Engineer: The target is an HPr domain-containing protein from Bacillales: MPVQTMDITVNISEDQTITGLSQLIQPYKSEIYLKKLVRGSVIEVNLKSFLGLITLQLSNGDRLTVRAVGEDSEAAIKEVVEFLS

The starting design is a 92-residue minibinder: SRLRLDEADAEYLVEEHKKIRDAVPNPELKRLAQELIDALEQMDQDRAVEVLRKMAKVIVRDGVEAYRDFFPPVDLEAFKAFYEIVMAEENQ

Predicted structure:
């Protein structure tokens, strides 16, 4: 399976919501993960987990690794990166 | 700014967690599910996060496989990740 990764700094506006991100990825078959390092621990959540996104508490300035796995991973990761940065 | 939960998603999660509250046998998890419902009904994301972290401890301690019929796999994986944060915080 193709794998794409990108490191980003979160930069989002007040109009961007968990629903918006979830709807953005609906056309894609890729599995997409957000990874954040917190006090030495690696936290990685699947974008399809609303509970995961809520608890991750993405805020401007956060450093994330976005990882997309699948045949459409290149297109999928570009969409997610554009949304979050 | 931070990524926020909207009202429609909160309503959906409230209904899902009412089902979970009613179905799970663990009384601590029933109580936490009700606390999560209350936080989501108030759109209190910070409180919801605090409750989810407590739920993670219960779920992981019991074994996530015990809850596979109540939560999607992606949410069980998220609870495992949150458990790691909670335990790291308690060890400092």
């Amino acid at each position: 399976m193709p794998v794409q990764t990108m490191d980003i700094t979160v930069n989002i506006s007040e109009d961007q919501t968990i629903t918006g991100l979830s709807q953005l990825i609906q056309p894609y078959k890729s599995e997409i993960y957000l990874k954040k390092l917190v006090r030495g621990s690696v936290i990685e959540v699947n974008l399809k987990s609303f509970l995961g996104l809520i608890t991750l508490q993405l805020s401007n300035g956060d450093r994330l690794t976005v990882r997309a796995v699948g045949e459409d991973s290149e297109a999928a990761i570009k969409e997610v990166v554009e949304f979050l940065s | 700014s931070r990524l926020r939960l909207d009202e429609a998603d909160a309503e959906y999660l409230v209904e899902e967690h009412k089902k979970i509250r009613d179905a799970v046998p663990n009384p601590e998890l029933k109580r936490l599910a009700q606390e999560l419902i209350d936080a989501l009904e108030q759109m209190d994301q910070d409180r919801a996060v605090e409750v989810l972290r407590k739920m993670a401890k219960v779920i992981v301690r019991d074994g996530v496989e015990a809850y596979r019929d109540f939560f999607p796999p992606v949410d069980l994986e998220a609870f495992k990740a949150f458990y790691e944060i909670v335990m790291a915080e308690e060890n400092q």

How does it sit?

Analyst: The binder's N-terminal loop forms backbone hydrogen bonds with the target and sets Leu3 among target Ile12, Ile18, Leu58 and Phe83. Its helices surround target Leu51 and cover the neighboring Phe50, Ile54 and Thr55. Every structure and binding outcome here is computed, and none is measured. Each trial is compared with the parent, the best design so far, and only improvements carry forward.

Engineer: Binder His17 touches target Leu51, and binder Val49 touches target Ile54, Thr55 and Gln57. After H17Y+V49T, does binding go down?

Analyst: Yes, predicted binding drops sharply. Tyr17 keeps its contact, but Thr49 only grazes target Ile54 and Gln57. A hydroxyl may suit that partly hydrophobic patch poorly, though this trial cannot separate the changes.

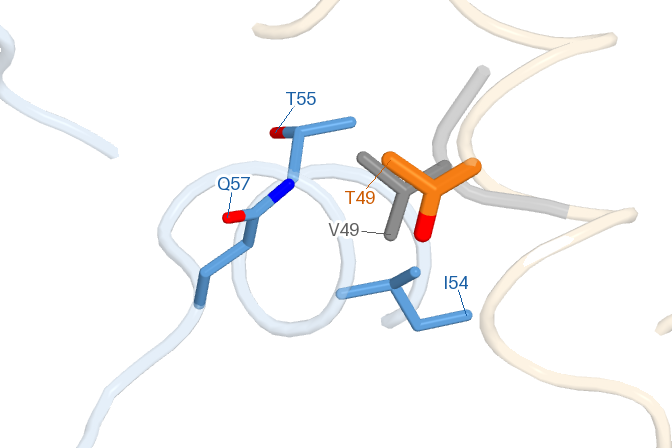
V49T, with the old side chain gray, the new one orange, and target Ile54, Thr55 and Gln57 blue. Each close-up shows one of several predicted models, with close polar atoms joined by dashes; the discussion ignores those that don't recur across predictions.

Engineer: Binder Val74 rests on target Asn46 and Ser49. Would ordering V74A give me a better binder?

Analyst: No, an equivalent one is predicted. Alanine keeps both contacts and adds target Lys48, so valine's branches seem dispensable.

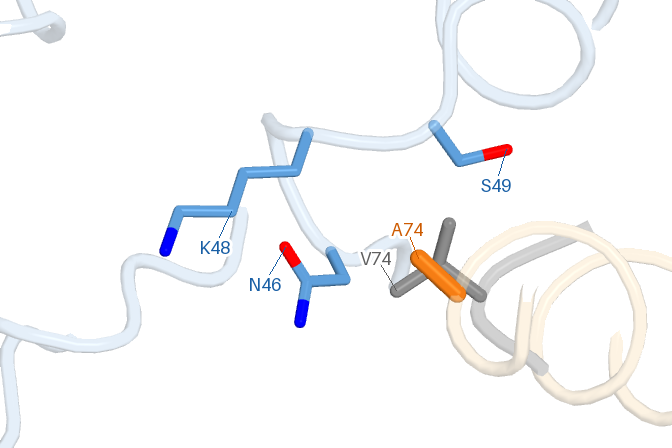
V74A beside target Asn46, Lys48 and Ser49.

Engineer: Binder Ala78 lightly brushes target Ser49 and Gly52. Does A78N hurt binding?

Analyst: No, modelled binding is essentially unchanged. Asparagine meets target Gly52 and hydrogen-bonds to target Thr55, perhaps only repaying the cost of shedding water.

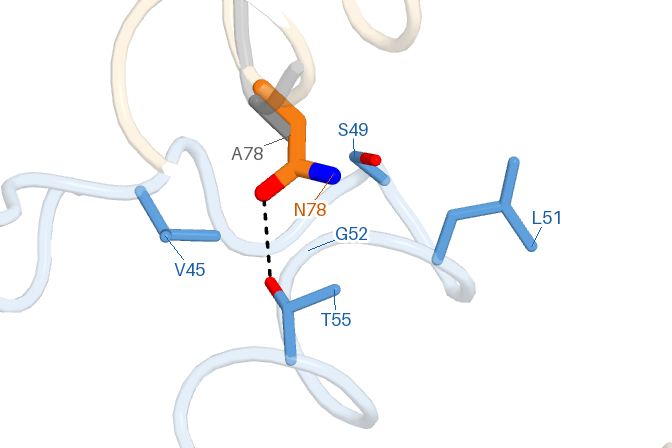
A78N with target Ser49, Gly52 and Thr55.

Engineer: Binder Met87, in helix 5, has no lasting target contact. Does binding fall after M87E?

Analyst: No, it is predicted to rise instead, and this becomes the parent. Glu87 makes no lasting contact either, so contacts don't explain the gain. Glutamate may simply suit an exposed helix position.

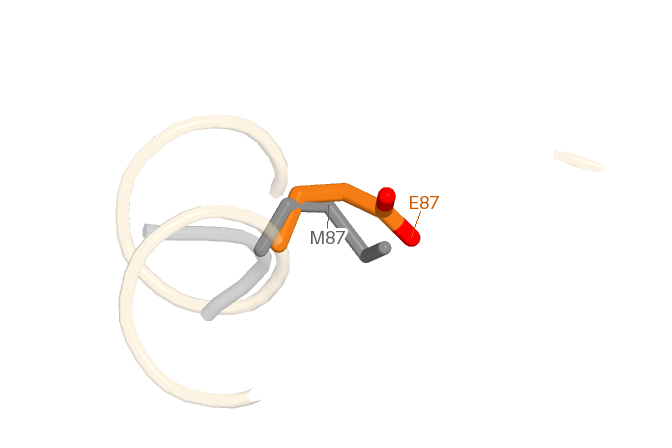
M87E, with no target residue close enough to draw.

Engineer: Binder Phe70, in helix 4, also lacks a stable target contact. Would F70Y give me a better binder?

Analyst: No, the prediction is an equivalent binder. Tyrosine stays off the target too, which probably leaves its hydroxyl little to contribute.

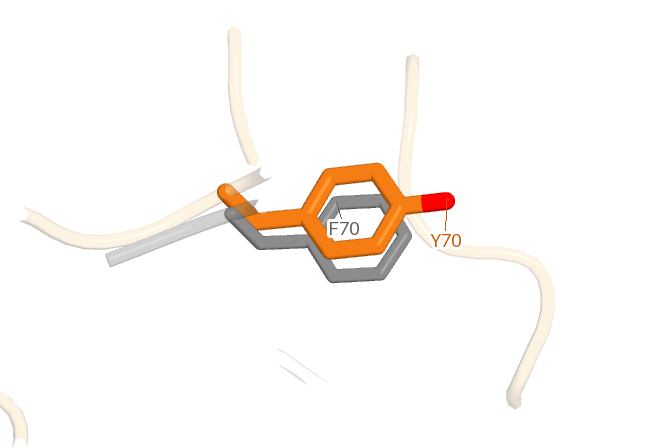
F70Y, with no target residue in drawing range.

Engineer: Binder Asp9 hydrogen-bonds to target Thr19 and touches target Phe50. Binder Ile85 lies against target Val38, Ser41 and Ile43. Does D9Q+I85V hurt binding?

Analyst: No, it is predicted to help, and both changes join M87E in the parent. Gln9 keeps a bond to target Thr19 and lies against target Ile18 and Phe50, while Val85 loses target Ser41. Removing a charge beside hydrophobic residues may help, but neither change can take the credit alone.

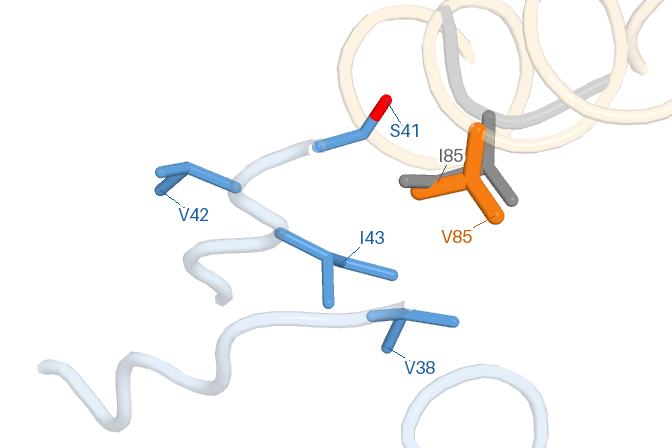
I85V beside target Val38, Ser41 and Ile43.

Engineer: Binder Leu52 contacts target Leu51, Ile54 and Thr55, and binder Val74 still meets target Asn46 and Ser49. After L52Q+V74N, does binding go down?

Analyst: Yes, computed binding falls a long way. Asn74 keeps its contacts, while Gln52 hydrogen-bonds to target Thr55 but loses target Ile54. A polar amide in that hydrophobic cluster is the likelier cause, though it isn't isolated.

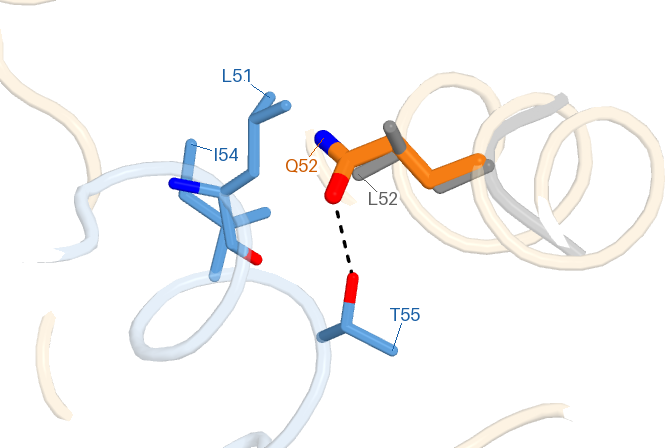
L52Q against target Leu51, Ile54 and Thr55.

Engineer: Binder Leu36, in helix 2, only just reaches target Leu51. Would ordering L36D get me a better binder?

Analyst: No, a worse one is expected. Asp36 has no stable target contact, binder His17 loses target Leu51, and binder Leu52 loses target Ile54. The charge may disturb the packing that holds those helices in place.

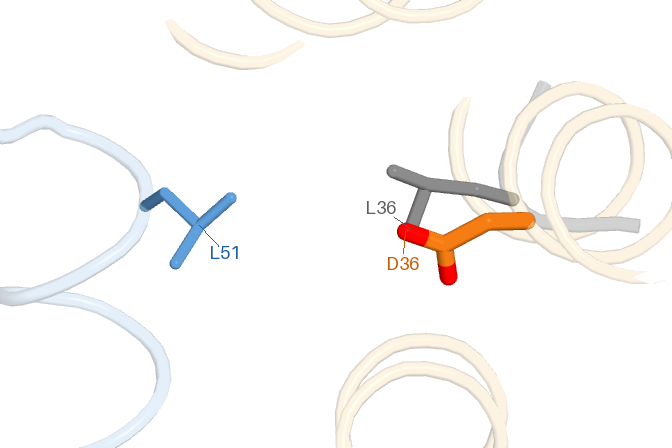
L36D near target Leu51.

Engineer: With binder Leu52 against target Leu51, Ile54 and Thr55, does L52K hurt binding?

Analyst: Yes, it badly hurts predicted binding. Lysine keeps only target Leu51, and binder Phe79 loses its contact with that residue. Together with the glutamine variant, this suggests position 52 needs a hydrophobic side chain.

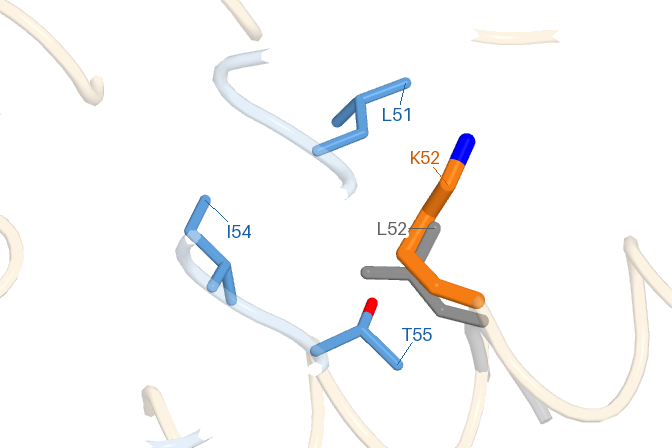
L52K with target Leu51, Ile54 and Thr55.

Engineer: Binder Val49 sits on target Ile54 and Gln57, and binder Gln92 grazes target Arg39. Does binding drop after V49D+Q92W?

Analyst: Yes, it drops in the prediction. Asp49 hydrogen-bonds to target Gln57 but leaves target Ile54, and Trp92 finds no lasting contact. Lost hydrophobic packing would fit both substitutions at position 49, although each comes with a second change.

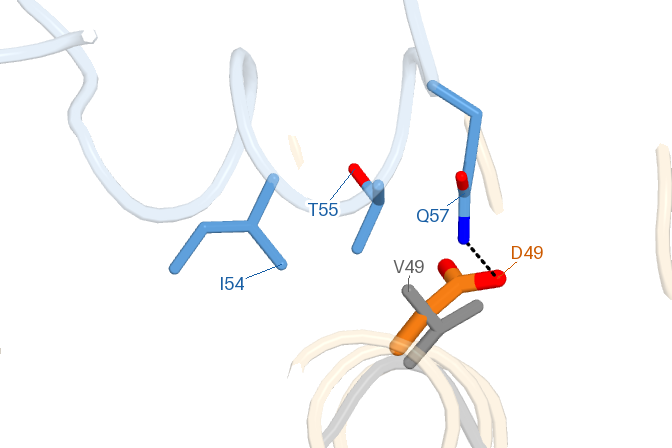
V49D beside target Ile54, Thr55 and Gln57.

Engineer: Binder His17 leans on target Leu51. Would H17Y alone give me a better binder?

Analyst: No, it is modelled as equivalent. Tyrosine touches the same leucine, so either ring seems to serve. That points to V49T as the likely trouble in H17Y+V49T, though the parent now differs.

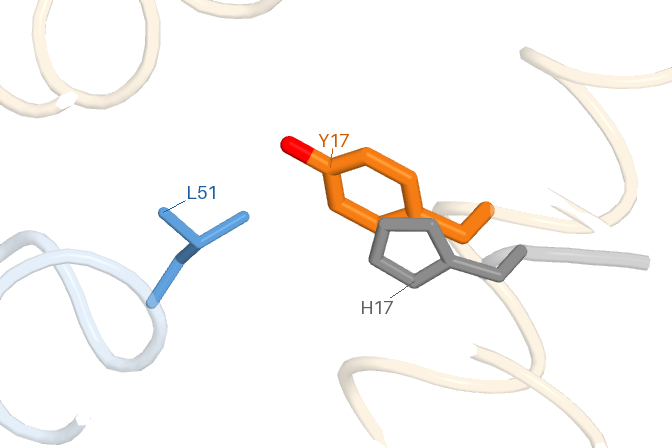
H17Y against target Leu51.

Engineer: Binder Asp75 hydrogen-bonds to target Ser49 and touches target Leu51. Does D75P hurt binding?

Analyst: Yes, the predicted loss is large. Proline gives up the bond and scarcely reaches the leucine, while binder Val49 and Leu52 both lose target Ile54. The missing bond and proline's backbone constraint near the start of helix 5 could each contribute.

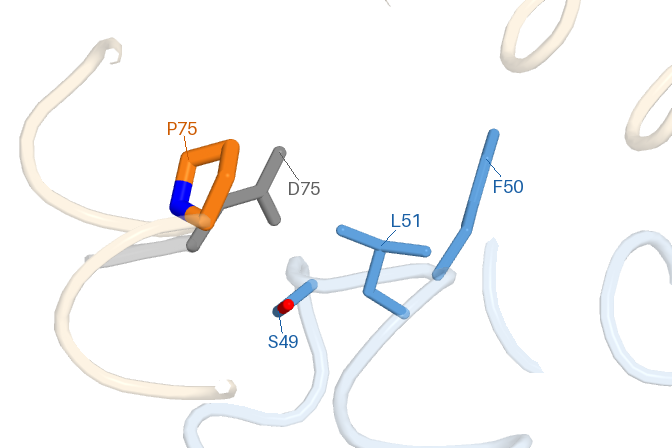
D75P with target Ser49, Phe50 and Leu51.

Engineer: Binder Leu5 skims target Ile18 and Ile54, and binder Phe82 rests on target Ile43 and Thr55. After L5I+F82L, does binding go down?

Analyst: No, predicted binding stays level. Ile5 settles against target Ile54, while Leu82 keeps only target Thr55. A gain may offset a loss, or both may matter little.

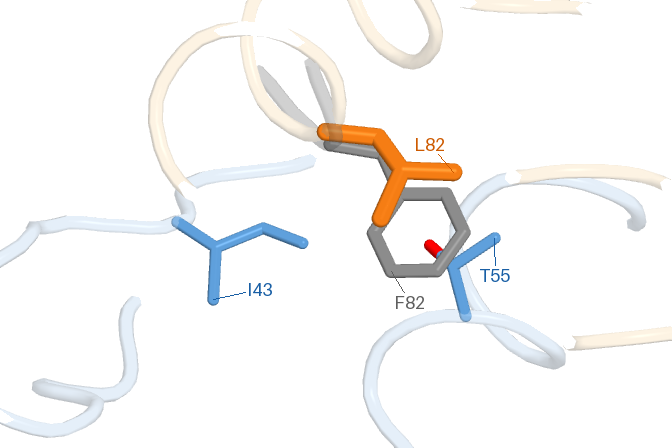
F82L near target Ile43 and Thr55.

Engineer: Binder Gln9 touches target Ile18 and Phe50 and hydrogen-bonds to target Thr19. Would ordering Q9L give me a better binder?

Analyst: Yes, a better one is predicted, and it becomes the parent. Leucine forfeits the hydrogen bond but keeps both hydrophobic neighbors, and binder Leu5 gains target Ile54. A nonpolar match here appears to be worth more than the bond.

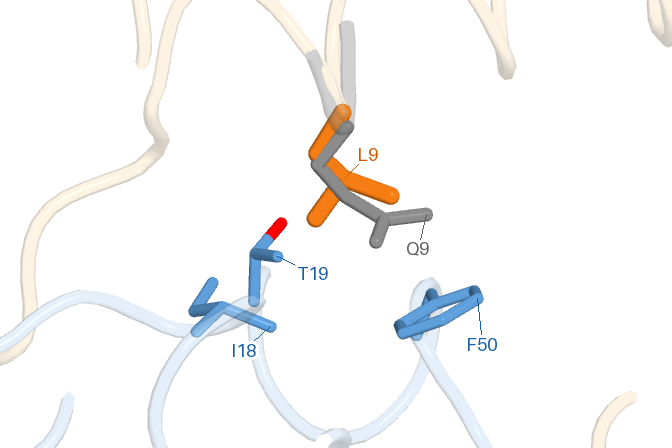
Q9L beside target Ile18, Thr19 and Phe50.

Engineer: Binder Leu9 now lies against target Ile18 and Phe50. Does L9E hurt binding?

Analyst: Yes, it hurts computed binding. Glutamate touches the same residues, so the likely cost is holding a charge against a hydrophobic surface. The binder's N-terminal loop also loses contacts with target Gln16.

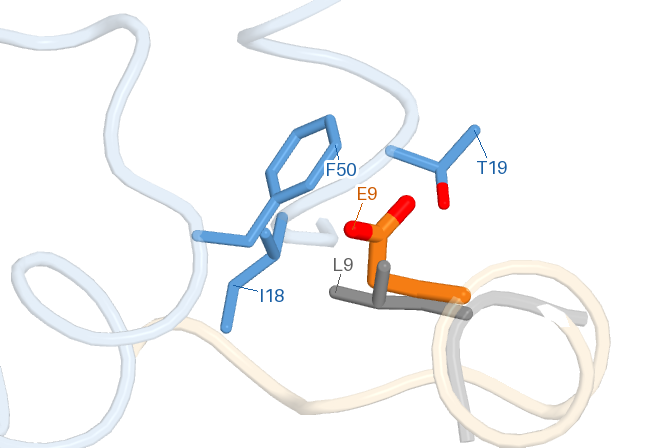
L9E with target Ile18, Thr19 and Phe50.

Engineer: Binder Val74 remains on target Asn46 and Ser49. Does binding fall after V74S?

Analyst: No, it is expected to stay level. Serine retains both contacts, and these polar neighbors probably have little need for a hydrophobic partner.

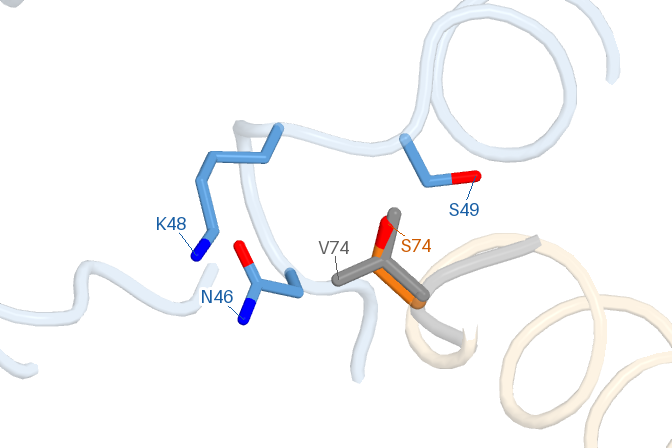
V74S near target Asn46, Lys48 and Ser49.

Engineer: Binder Arg4 hydrogen-bonds to the backbone of target Glu14, pairs backbones with target Gln16 and Ile18, and touches target Thr17. Binder Val74 meets target Asn46 and Ser49. Would R4L+V74L give me a better binder?

Analyst: No, the prediction is a worse binder. Leu4 keeps the backbone pairing but loses the bond to target Glu14. Leu74 adds target Lys48, while binder Leu13 and Phe71 lose target Phe50 and Leu51, respectively. Either the lost bond or extra bulk at position 74 could be responsible.

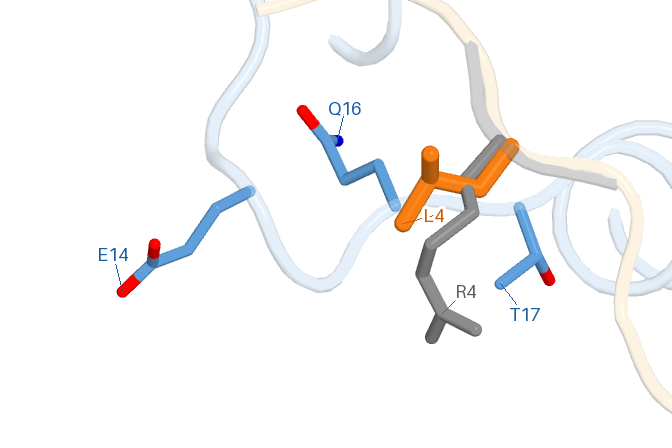
R4L with target Glu14, Gln16 and Thr17.

Engineer: Binder Leu3 nestles among target Ile12, Gln16, Thr17, Ile18, Leu58 and Phe83, and binder Glu89 forms a salt bridge with target Arg39. Does L3A+E89N hurt binding?

Analyst: Yes, modelled binding suffers. Ala3 keeps only its backbone bond to target Leu58, and Asn89 hardly reaches the arginine. The emptied pocket and the broken salt bridge are both plausible causes.

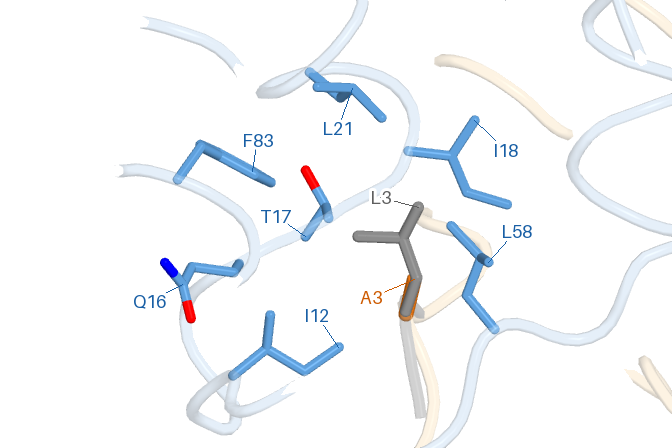
L3A among target Ile12, Ile18, Leu58 and Phe83.

Engineer: Binder Val74 touches target Asn46 and Ser49, and binder Phe82 now spans target Ile43, Val45, Thr55 and Leu56. After V74A+F82L, does binding go down?

Analyst: No, predicted binding holds level. Ala74 adds target Lys48, and Leu82 retains only target Thr55. The ring's wider reach again seems dispensable.

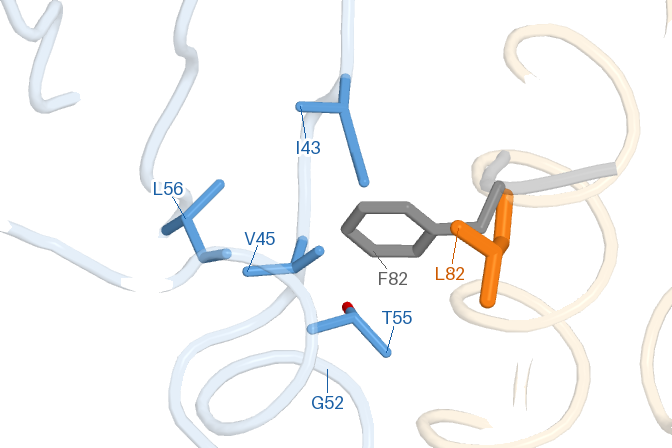
F82L beside target Ile43, Val45, Thr55 and Leu56.

Engineer: Which design ranks best overall?

Analyst: The one carrying D9L+I85V+M87E relative to the start. It is predicted to bind far better than the starting design, with a confidently modelled interface. Its sequence is: SRLRLDEALAEYLVEEHKKIRDAVPNPELKRLAQELIDALEQMDQDRAVEVLRKMAKVIVRDGVEAYRDFFPPVDLEAFKAFYEVVEAEENQ

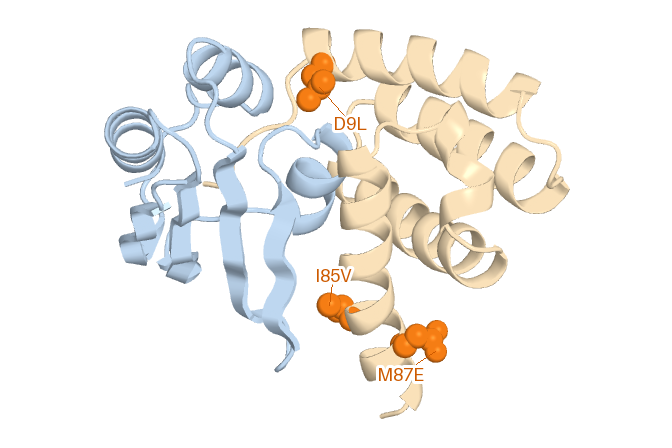
The whole final complex, with the target pale blue, the binder pale orange and the side chains that differ from the start as orange spheres.

Engineer: What does this target want from a binder?

Analyst: The predictions favor hydrophobic cover for target Ile18, Phe50, Leu51 and Ile54. On the binder, that means leucine at positions 9 and 52 and probably valine at 49, with Leu36 apparently supporting the helices from behind. They also favor Asp75, which hydrogen-bonds to target Ser49.

The binder's N-terminal loop pairs with the target's backbone. Its Leu3 and Arg4, along with binder Glu89 opposite target Arg39, look worth keeping, though that evidence comes from paired changes. Binder Glu87 is favored without a direct contact, while Val85's own contribution is unresolved.

There is room for alanine or serine at binder position 74, tyrosine at 17 or 70, asparagine at 78 and apparently leucine at 82. The predictions argue against proline at 75, a charge at 9, 36 or 52, and trading hydrophobic packing at 49 or 52 for a polar group, even one that gains a hydrogen bond.